# A nanobody at the helix and strand of a bacterial UPF0234 protein

The target is the bacterial UPF0234 protein CfE428DRAFT_0350: MPSFDIVSEIDKQEIDNAINQAVKELATRFDFKGSTATIEWNAKDSKIELKAEDGSRLKSLHDIVTGKLARRGVDLRNVDRQDPAISPLGHATQDFVIKQGLDGDKAKEIVKAIKDQTFKVQSALQDRQIRVTGKKRDELQEVIAFLRSRDFDVTLGFKNFRD

The starting binder is a nanobody: DVQLVESGGGLVQAGGSLGLSCAASGTISSLNAMGWYRQAPGKQREMVATSLSDGEINYADSAKGRFTISRDNAKNTVYLQMNSLKPEDTAVYYCNYVQIGPRYRLTSYWGQGTQVTVSS

Predicted structure:
């Protein structure tokens, strides 16, 4: 039975490259000299941690990092920019969580979009990806074309093709 | 716990040349940025030139074509060769070292500054 998997993947090398560029810009910016502001990349937890003395400097860090991610082709739809936290002393933090895989709500949305079409396929959610199975390879290619024509507000990839 | 030792500076005639150097010692990261900044009386400190440990170099527009930054990574030393000096280059010149530590944590260090005076 022909099948393929729908995935949502971020190239972690491009995250690392973007953060490297962001810290290089921060390292040369005069408006941050004497600042305790930091950009920290935790590759294990797929999390970028921003810290600054105040909300204004945190906004500048946010803008630097999002700009570098976008320039490296990282789809910001897969970057969960969590709300800033402000301490009683005014220090500001913000976490960017890099999302890998399809969350349950997004996966259900995609499966429903496929079902709303006339394709003769089965779609199953497994381990943050969707397996699409059908009798005809041509129809599987039509499903891929359909998914590429729509915006699901995440990056989509198609892999693990089987006959 | 990084120390910076600056040398150079002084009085020079317009059109003249001057070389600055800055050696960093202590706990030195493999990824770092070194550079020269200047502050004229009554003005904000501004970037002149920067050199990242990976070889990337940046110049202020006012420095392009006249100043050359170079670095010796083995000695953790940065140099600024200043040619075709103008009275408007008169300032205190500061060495800056930015340590880029694990998980990209930044720590910034400054030299004490050296006076450059360009007479007309």
């Amino acid at each position: 039975m022909p099948s393929f998997d729908i995935v949502s993947e971020i190239d972690k090398q491009e995250i690392d490259n973007a953060i490297n560029q962001a810290v290089k810009e921060l390292a040369t910016r005069f408006d941050f000299k004497g600042s305790t502001a930091t950009i920290e990349w935790n590759a294990k937890d797929s999390k970028i941690e921003l810290k600054a003395e105040d909300g204004s400097r945190l906004k500048s860090l946010h803008d630097i990092v999002t700009g570098k991610l976008a320039r490296r082709g990282v789809d910001l739809r897969n970057v969960d920019r969590q709300d800033p936290a402000i301490s009683p002393l005014g220090h500001a933090t913000q976490d960017f969580v890099i999302k890998q895989g399809l969350d349950g709500d997004k996966a259900k949305e995609i499966v429903k979009a496929i079902k709303d079409q006339t394709f003769k396929v089965q779609s199953a959610l497994q381990d943050r990806q969707i397996r699409v199975t059908g009798k005809k390879r041509d129809e599987l290619q039509e499903v891929i074309a359909f998914l590429r024509s729509r915006d699901f507000d995440v990056t989509l990839g198609f892999k693990n093709f089987r006959d | 716990d990084v120390q910076l030792v600056e040398s150079g500076g002084g009085l020079v005639q317009a059109g003249g040349s001057l070389g600055l150097s800055c050696a960093a010692s202590g706990t030195i990261s493999s990824l770092n940025a070194m550079g020269w900044y200047r502050q004229a009386p009554g003005k904000q400190r501004e970037m002149v030139a920067t050199s990242l440990s990976d070889g990337e170099i940046n110049y202020a527009d006012s420095a392009k074509g006249r100043f050359t930054i170079s670095r010796d990574n083995a000695k953790n030393t940065v140099y600024l060769q200043m040619n075709s000096l103008k009275p408007e280059d008169t300032a205190v010149y500061y060495c800056n070292y930015v340590q880029i530590g694990p998980r990209y944590r930044l720590t910034s260090y400054w030299g004490q500054g050296t006076q450059v005076t360009v007479s007309s």

The site runs along a target helix from I19 to F30, through a loop carrying K33, and into a strand that includes T38, I39 and E40. Numbering is sequential along each chain and follows no antibody scheme. Every structure and binding effect here comes from computation, not from measurement at the bench. Each mutation is made in the binder and judged against the running best, which at first is the starting design.

## The CDR3 loop

The binder's Y104 rests on I19 and V23 of the target helix and hydrogen bonds to the target's D16. What is the predicted binding outcome of Y to G at position 104? A reduction. The mutant has no reliable docked position. Glycine probably gives up the side-chain contacts with nothing in return, and may loosen the loop.

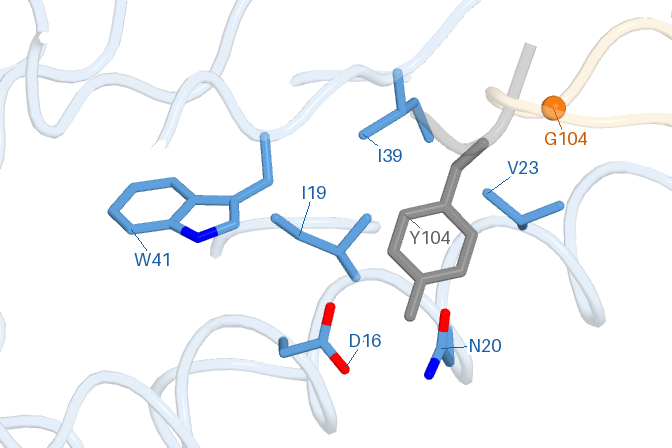
Y to G at binder position 104, with the old side chain in gray, the new residue in orange, and target residues including D16, I19 and V23 in blue. In every panel, a dashed line is a polar contact in that particular model; the discussion ignores those that don't recur across predictions.

Nearby, the binder's L106 lies against the target's L26. Does L to S at position 106 weaken or strengthen the modelled association? It weakens it, and the placement of the binder becomes uncertain. A small polar serine is likely a poor substitute where two leucines shield each other from water.

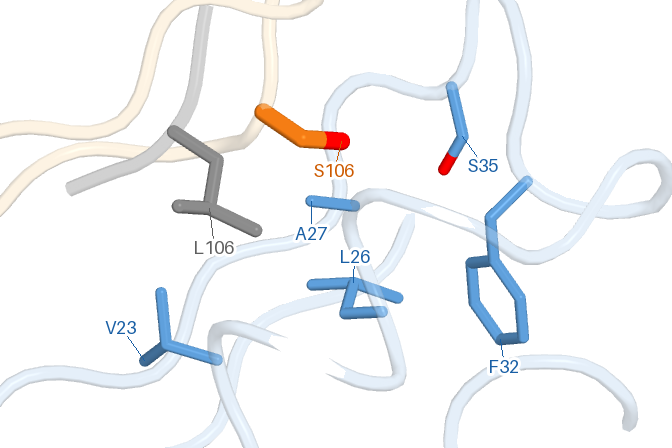
L to S at position 106, near the target's V23, L26 and A27.

The binder's R103 leans on the target's E40 and forms salt bridges with both E40 and E49. Would R to K at position 103 be a gain or a loss? A predicted gain, and this mutant becomes the running best. Lysine keeps the packing and salt bridge with E40 but drops E49. The binder's Y104 also loses its bond to D16, and its R105 loses a salt bridge to E40. These losses do not explain the improvement.

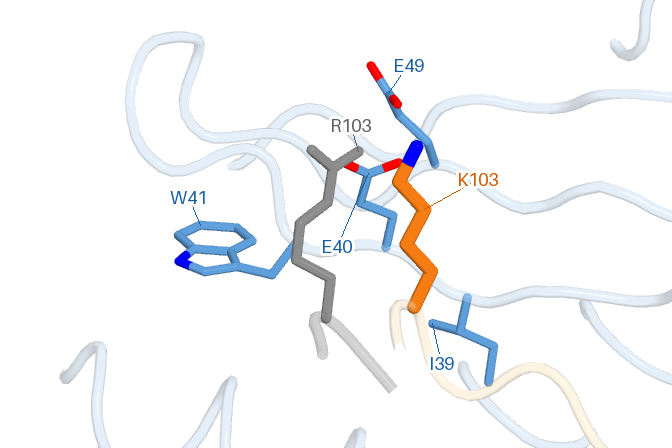
R to K at position 103, beside the target's E40 and E49.

The binder's S108 only grazes the target's K33 and G34. With S to T at position 108, is the mutant a weaker or stronger partner? Apparently neither, by prediction, so serine stays. Threonine rests on K33 and hydrogen bonds to the backbone of G34, but such contacts may be worth little at the edge of an interface.

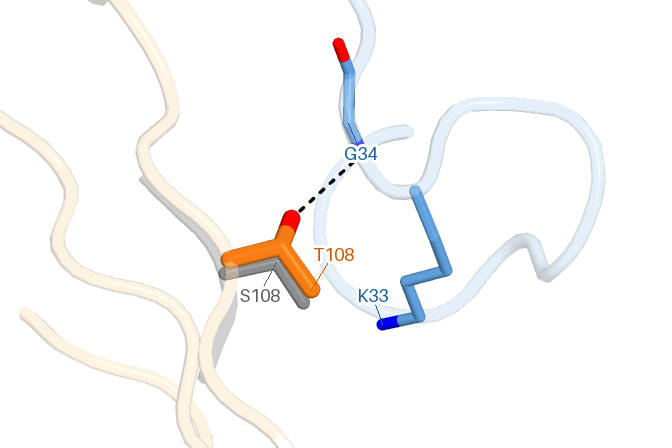
S to T at position 108, next to the target's K33 and G34.

In the running best, the binder's Y104 still covers the target's I19 and V23. Suppose we introduce Y to A at position 104: what happens? Predicted binding decreases, and no dependable arrangement of the complex emerges. Like glycine, alanine probably offers too little to replace the lost contacts, having neither reach nor a polar group.

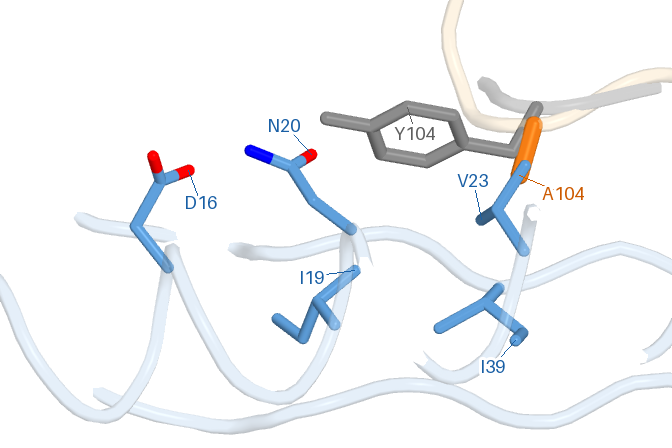
Y to A at position 104, facing the target's I19 and V23.

The binder's V98 sits against the target's A27. Could V to W at position 98 boost affinity? No, it is expected to reduce it sharply. The model cannot settle on a way to dock this mutant. A space that suits valine against alanine probably has no room for tryptophan's double ring.

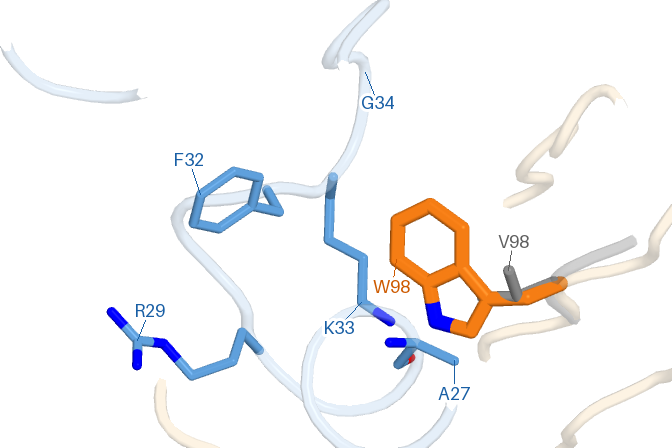
V to W at position 98, overlaid on the earlier design's pose near the target's A27, F32 and K33.

## CDR2 and the base of CDR3

In CDR2, the binder's D54 forms a salt bridge with K24 on the target helix. What is the computed outcome of D to M at position 54? A large reduction, with no trustworthy bound structure. Methionine has no charge to offer the lysine, which suggests that the ion pair helps hold this loop on the helix.

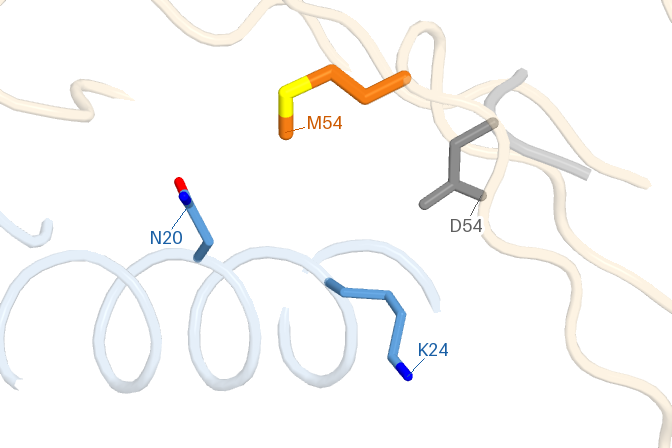
D to M at position 54, near the target's N20 and K24.

At the base of CDR3, the binder's N96 both hydrogen bonds to the target's K33 and rests against it. Does N to S at position 96 weaken or strengthen the association? The prediction is that it weakens it. Serine keeps a hydrogen bond to K33 but loses the packing. Its shorter side chain may meet the lysine less favorably than asparagine's amide does.

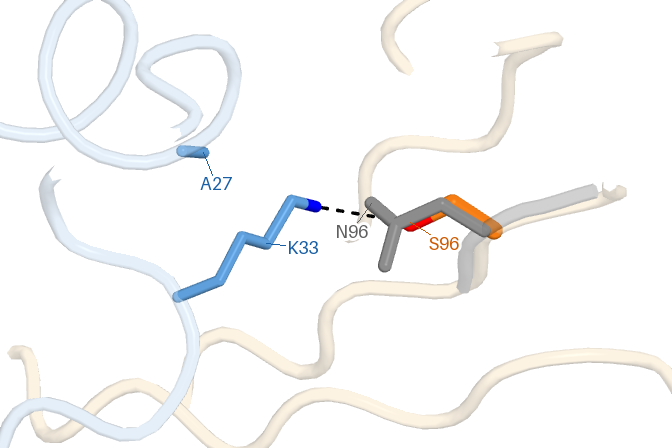
N to S at position 96, with the target's A27 and K33.

Starting again from that asparagine and its bond to the target's K33, would N to L at position 96 be a gain or a loss? A heavy predicted loss, leaving the docking in doubt. Leucine is close to asparagine in size but cannot accept a hydrogen bond, so it may leave the lysine's charge against a greasy surface.

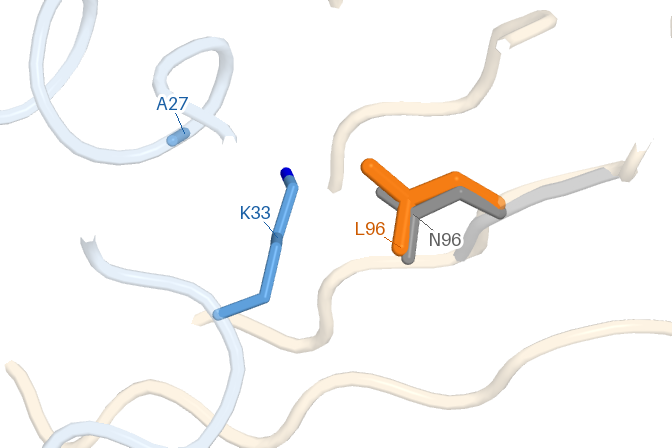
N to L at position 96, overlaid on the earlier design's pose with the target's A27 and K33.

The binder's L52, in CDR2, lies along the target's K24. Does L to D at position 52 make a weaker or stronger partner? Far weaker, it appears from the model, which finds no convincing pose. An acid beside a lysine sounds attractive, but lysine also has a long hydrocarbon stem. Position 52 probably covers that stem, where a charge would be costly to bury.

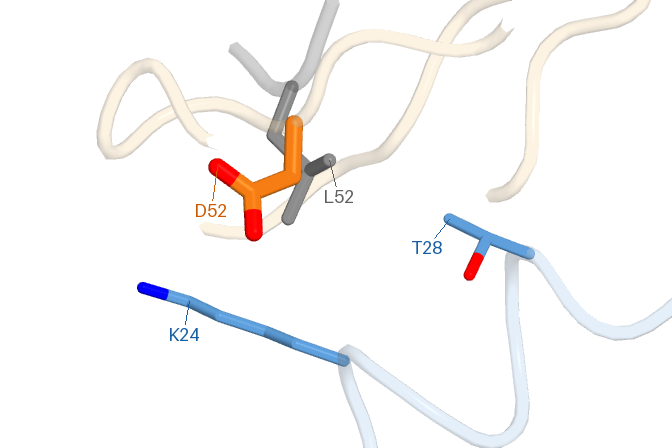
L to D at position 52, near the target's K24 and T28.

The binder's N96 remains in contact with the target's K33, hydrogen bond included. What happens if we introduce N to A at position 96? Computed binding decreases. Alanine makes no lasting contact with the target. Taken with serine and leucine, this suggests that the position needs both a polar group and the right reach.

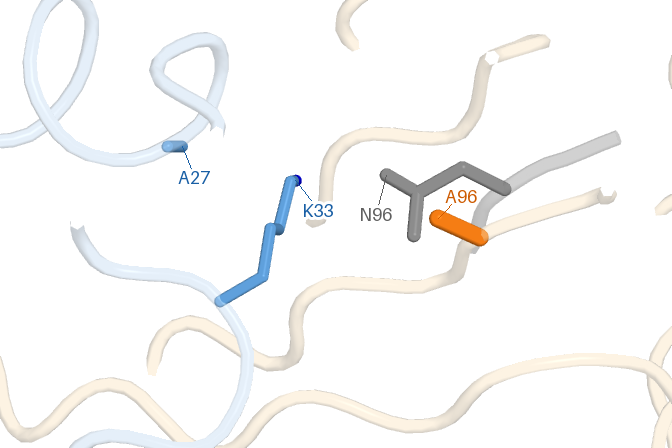
N to A at position 96, opposite the target's A27 and K33.

The binder's L52 touches the target only at K24. Could L to F at position 52 boost affinity? Yes, the model predicts a large boost, and this mutant is the new running best. The ring spreads across the target's K24, A27 and T28, and the binder's E56 now leans on K24 too. The binder's N96 and V98 stop packing against K33 and A27, respectively. Broader nonpolar coverage of the helix likely outweighs those losses.

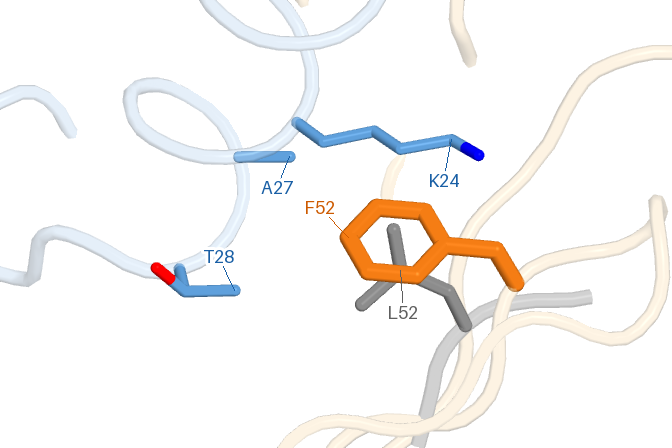
L to F at position 52, against the target's K24, A27 and T28.

## Along the target's strand and helix

The binder's Y104 now touches the target's I19, V23 and I39. What is the predicted outcome of Y to N at position 104? An improvement, and we carry it forward in the running best. Asparagine keeps contact with V23 and hydrogen bonds to the backbone of I39. The binder's M47 gains contact with the target's T28, and its R105 with T36, while its K103 loses the salt bridge to E40. The likely lesson is that the ring is dispensable when its replacement can bond to the strand, as the side chains of glycine and alanine cannot.

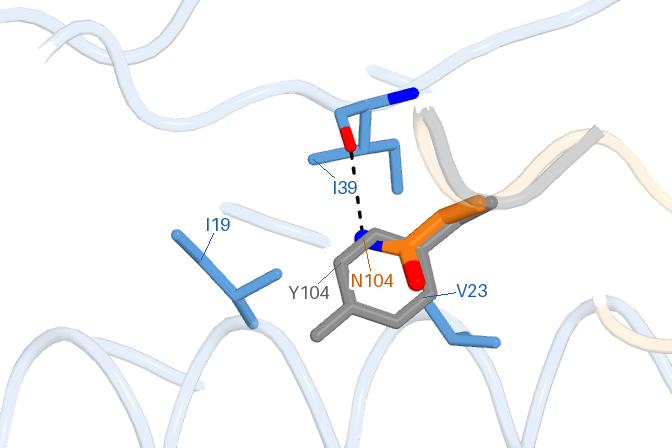
Y to N at position 104, among the target's I19, V23 and I39.

With the binder's F52 spanning the target's K24, A27 and T28, does F to K at position 52 weaken or strengthen the association? It weakens it greatly in the prediction, and the bound position is no longer well defined. Lysine probably sacrifices the broad packing while bringing a positive charge up to K24. Neither sign of charge has suited this spot.

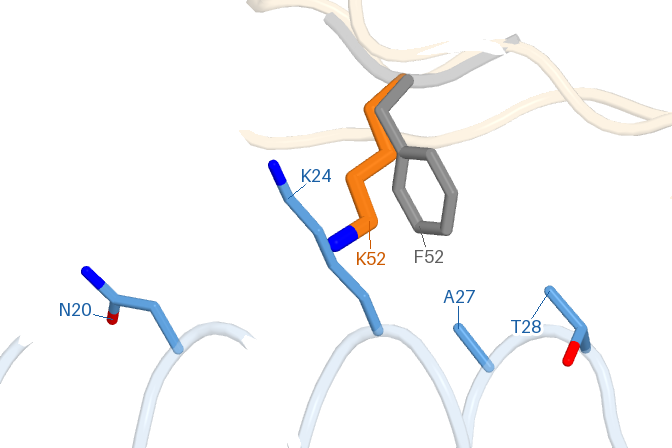
F to K at position 52, overlaid on the earlier design's pose with the target's K24, A27 and T28.

The binder's K103 now lies on the target's T38 and E40, close to the like charge of K51, and shares a backbone hydrogen bond with I39. Would K to P at position 103 be a gain or a loss? A loss, as modelled. Proline touches only E40, and the binder's I100 and R105 lose contact with the target's V23 and T36, respectively. With its constrained backbone and no amide hydrogen, proline likely disrupts pairing with the strand, outweighing any relief from repulsion.

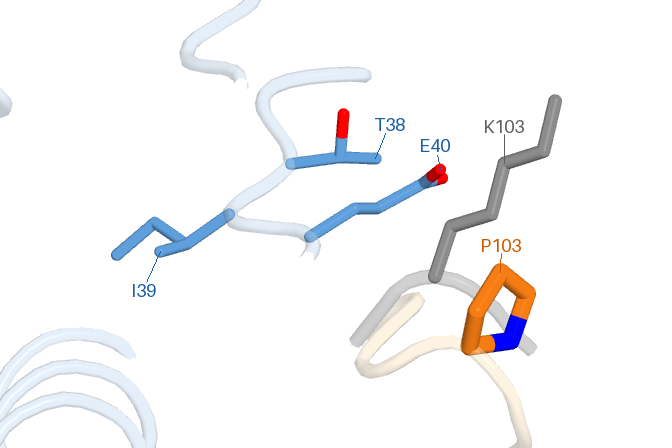
K to P at position 103, along the target's T38, I39 and E40.

The binder's F52 still covers the target's K24, A27 and T28. Does reverting F to L at position 52 give a weaker or stronger partner? Much weaker, the calculation suggests. Leucine reaches only K24. The binder's N96 and V98 regain packing, but its Y37 loses a hydrogen bond to the target's A27 backbone, its M47 leaves T28, and its E56 stops resting on K24. The ring seems to help seat its neighbors as well as itself.

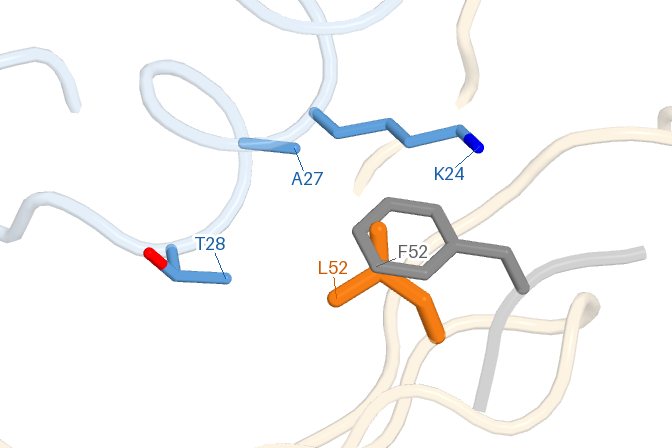
F to L at position 52, beside the target's K24, A27 and T28.

The binder's D54 keeps its salt bridge to the target's K24. Suppose we introduce D to N at position 54: what happens? Predicted binding falls steeply, and the complex cannot be placed with any assurance. Asparagine preserves the shape and polarity of aspartate, so the missing negative charge is the likely cause, as with methionine.

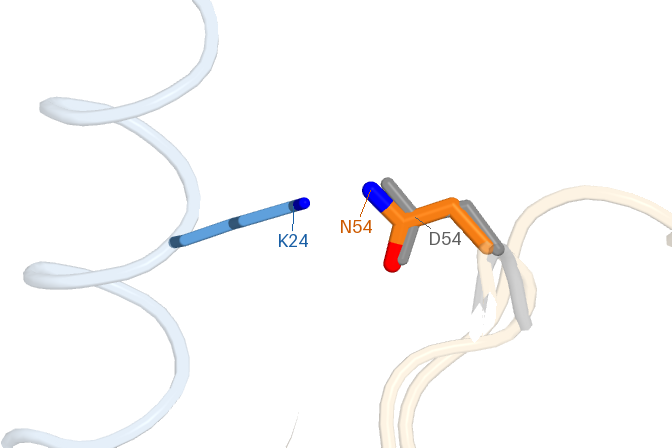
D to N at position 54, overlaid on the earlier design's pose with the target's K24.

The binder's N58, also in CDR2, just brushes the target's T28. Could N to H at position 58 boost affinity? No, it is expected to stay about level, so asparagine remains. Histidine does settle against T28, but this peripheral contact seems to add little.

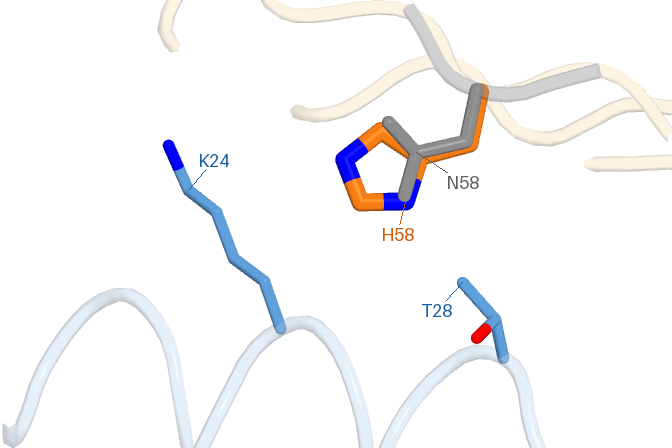
N to H at position 58, near the target's K24 and T28.

## What this target wants

The best design overall carries R to K at position 103, L to F at position 52 and Y to N at position 104. It has a confidently modelled interface and is predicted to bind far better than the start.

Its sequence is: DVQLVESGGGLVQAGGSLGLSCAASGTISSLNAMGWYRQAPGKQREMVATSFSDGEINYADSAKGRFTISRDNAKNTVYLQMNSLKPEDTAVYYCNYVQIGPKNRLTSYWGQGTQVTVSS

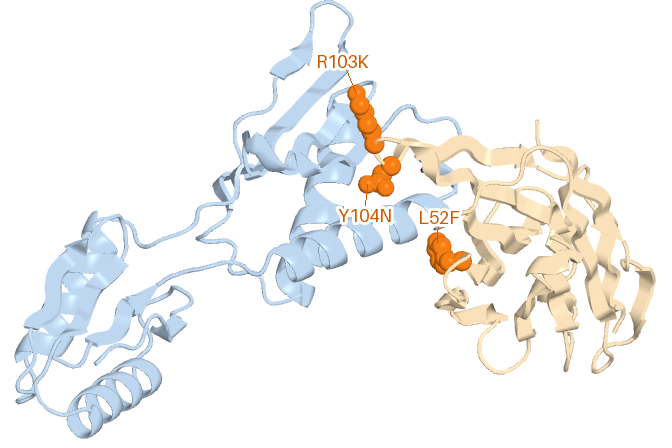
The whole final complex, with the target in pale blue, the binder in pale orange, and the side chains that differ from the start as orange spheres.

On the target helix, the predictions favor an aromatic ring at binder position 52, covering K24, A27 and T28, and an acid at position 54 to pair with K24. They also favor leucine at 106 against the target's L26, and a compact residue at 98.

At the target loop, they favor asparagine at binder position 96, hydrogen bonded to K33. The binder's framework residues Y37, R45 and W110 pack around the target's F30, though no mutant tests them. Along the strand, lysine at 103 and asparagine at 104 fare best, both bonding to the backbone of the target's I39.

The predictions argue against a charge at binder position 52, a neutral residue at 54, a shorter or nonpolar side chain at 96, great bulk at 98, proline at 103, glycine or alanine at 104, and serine at 106. Added contacts at 58 and 108 bring no clear computed benefit.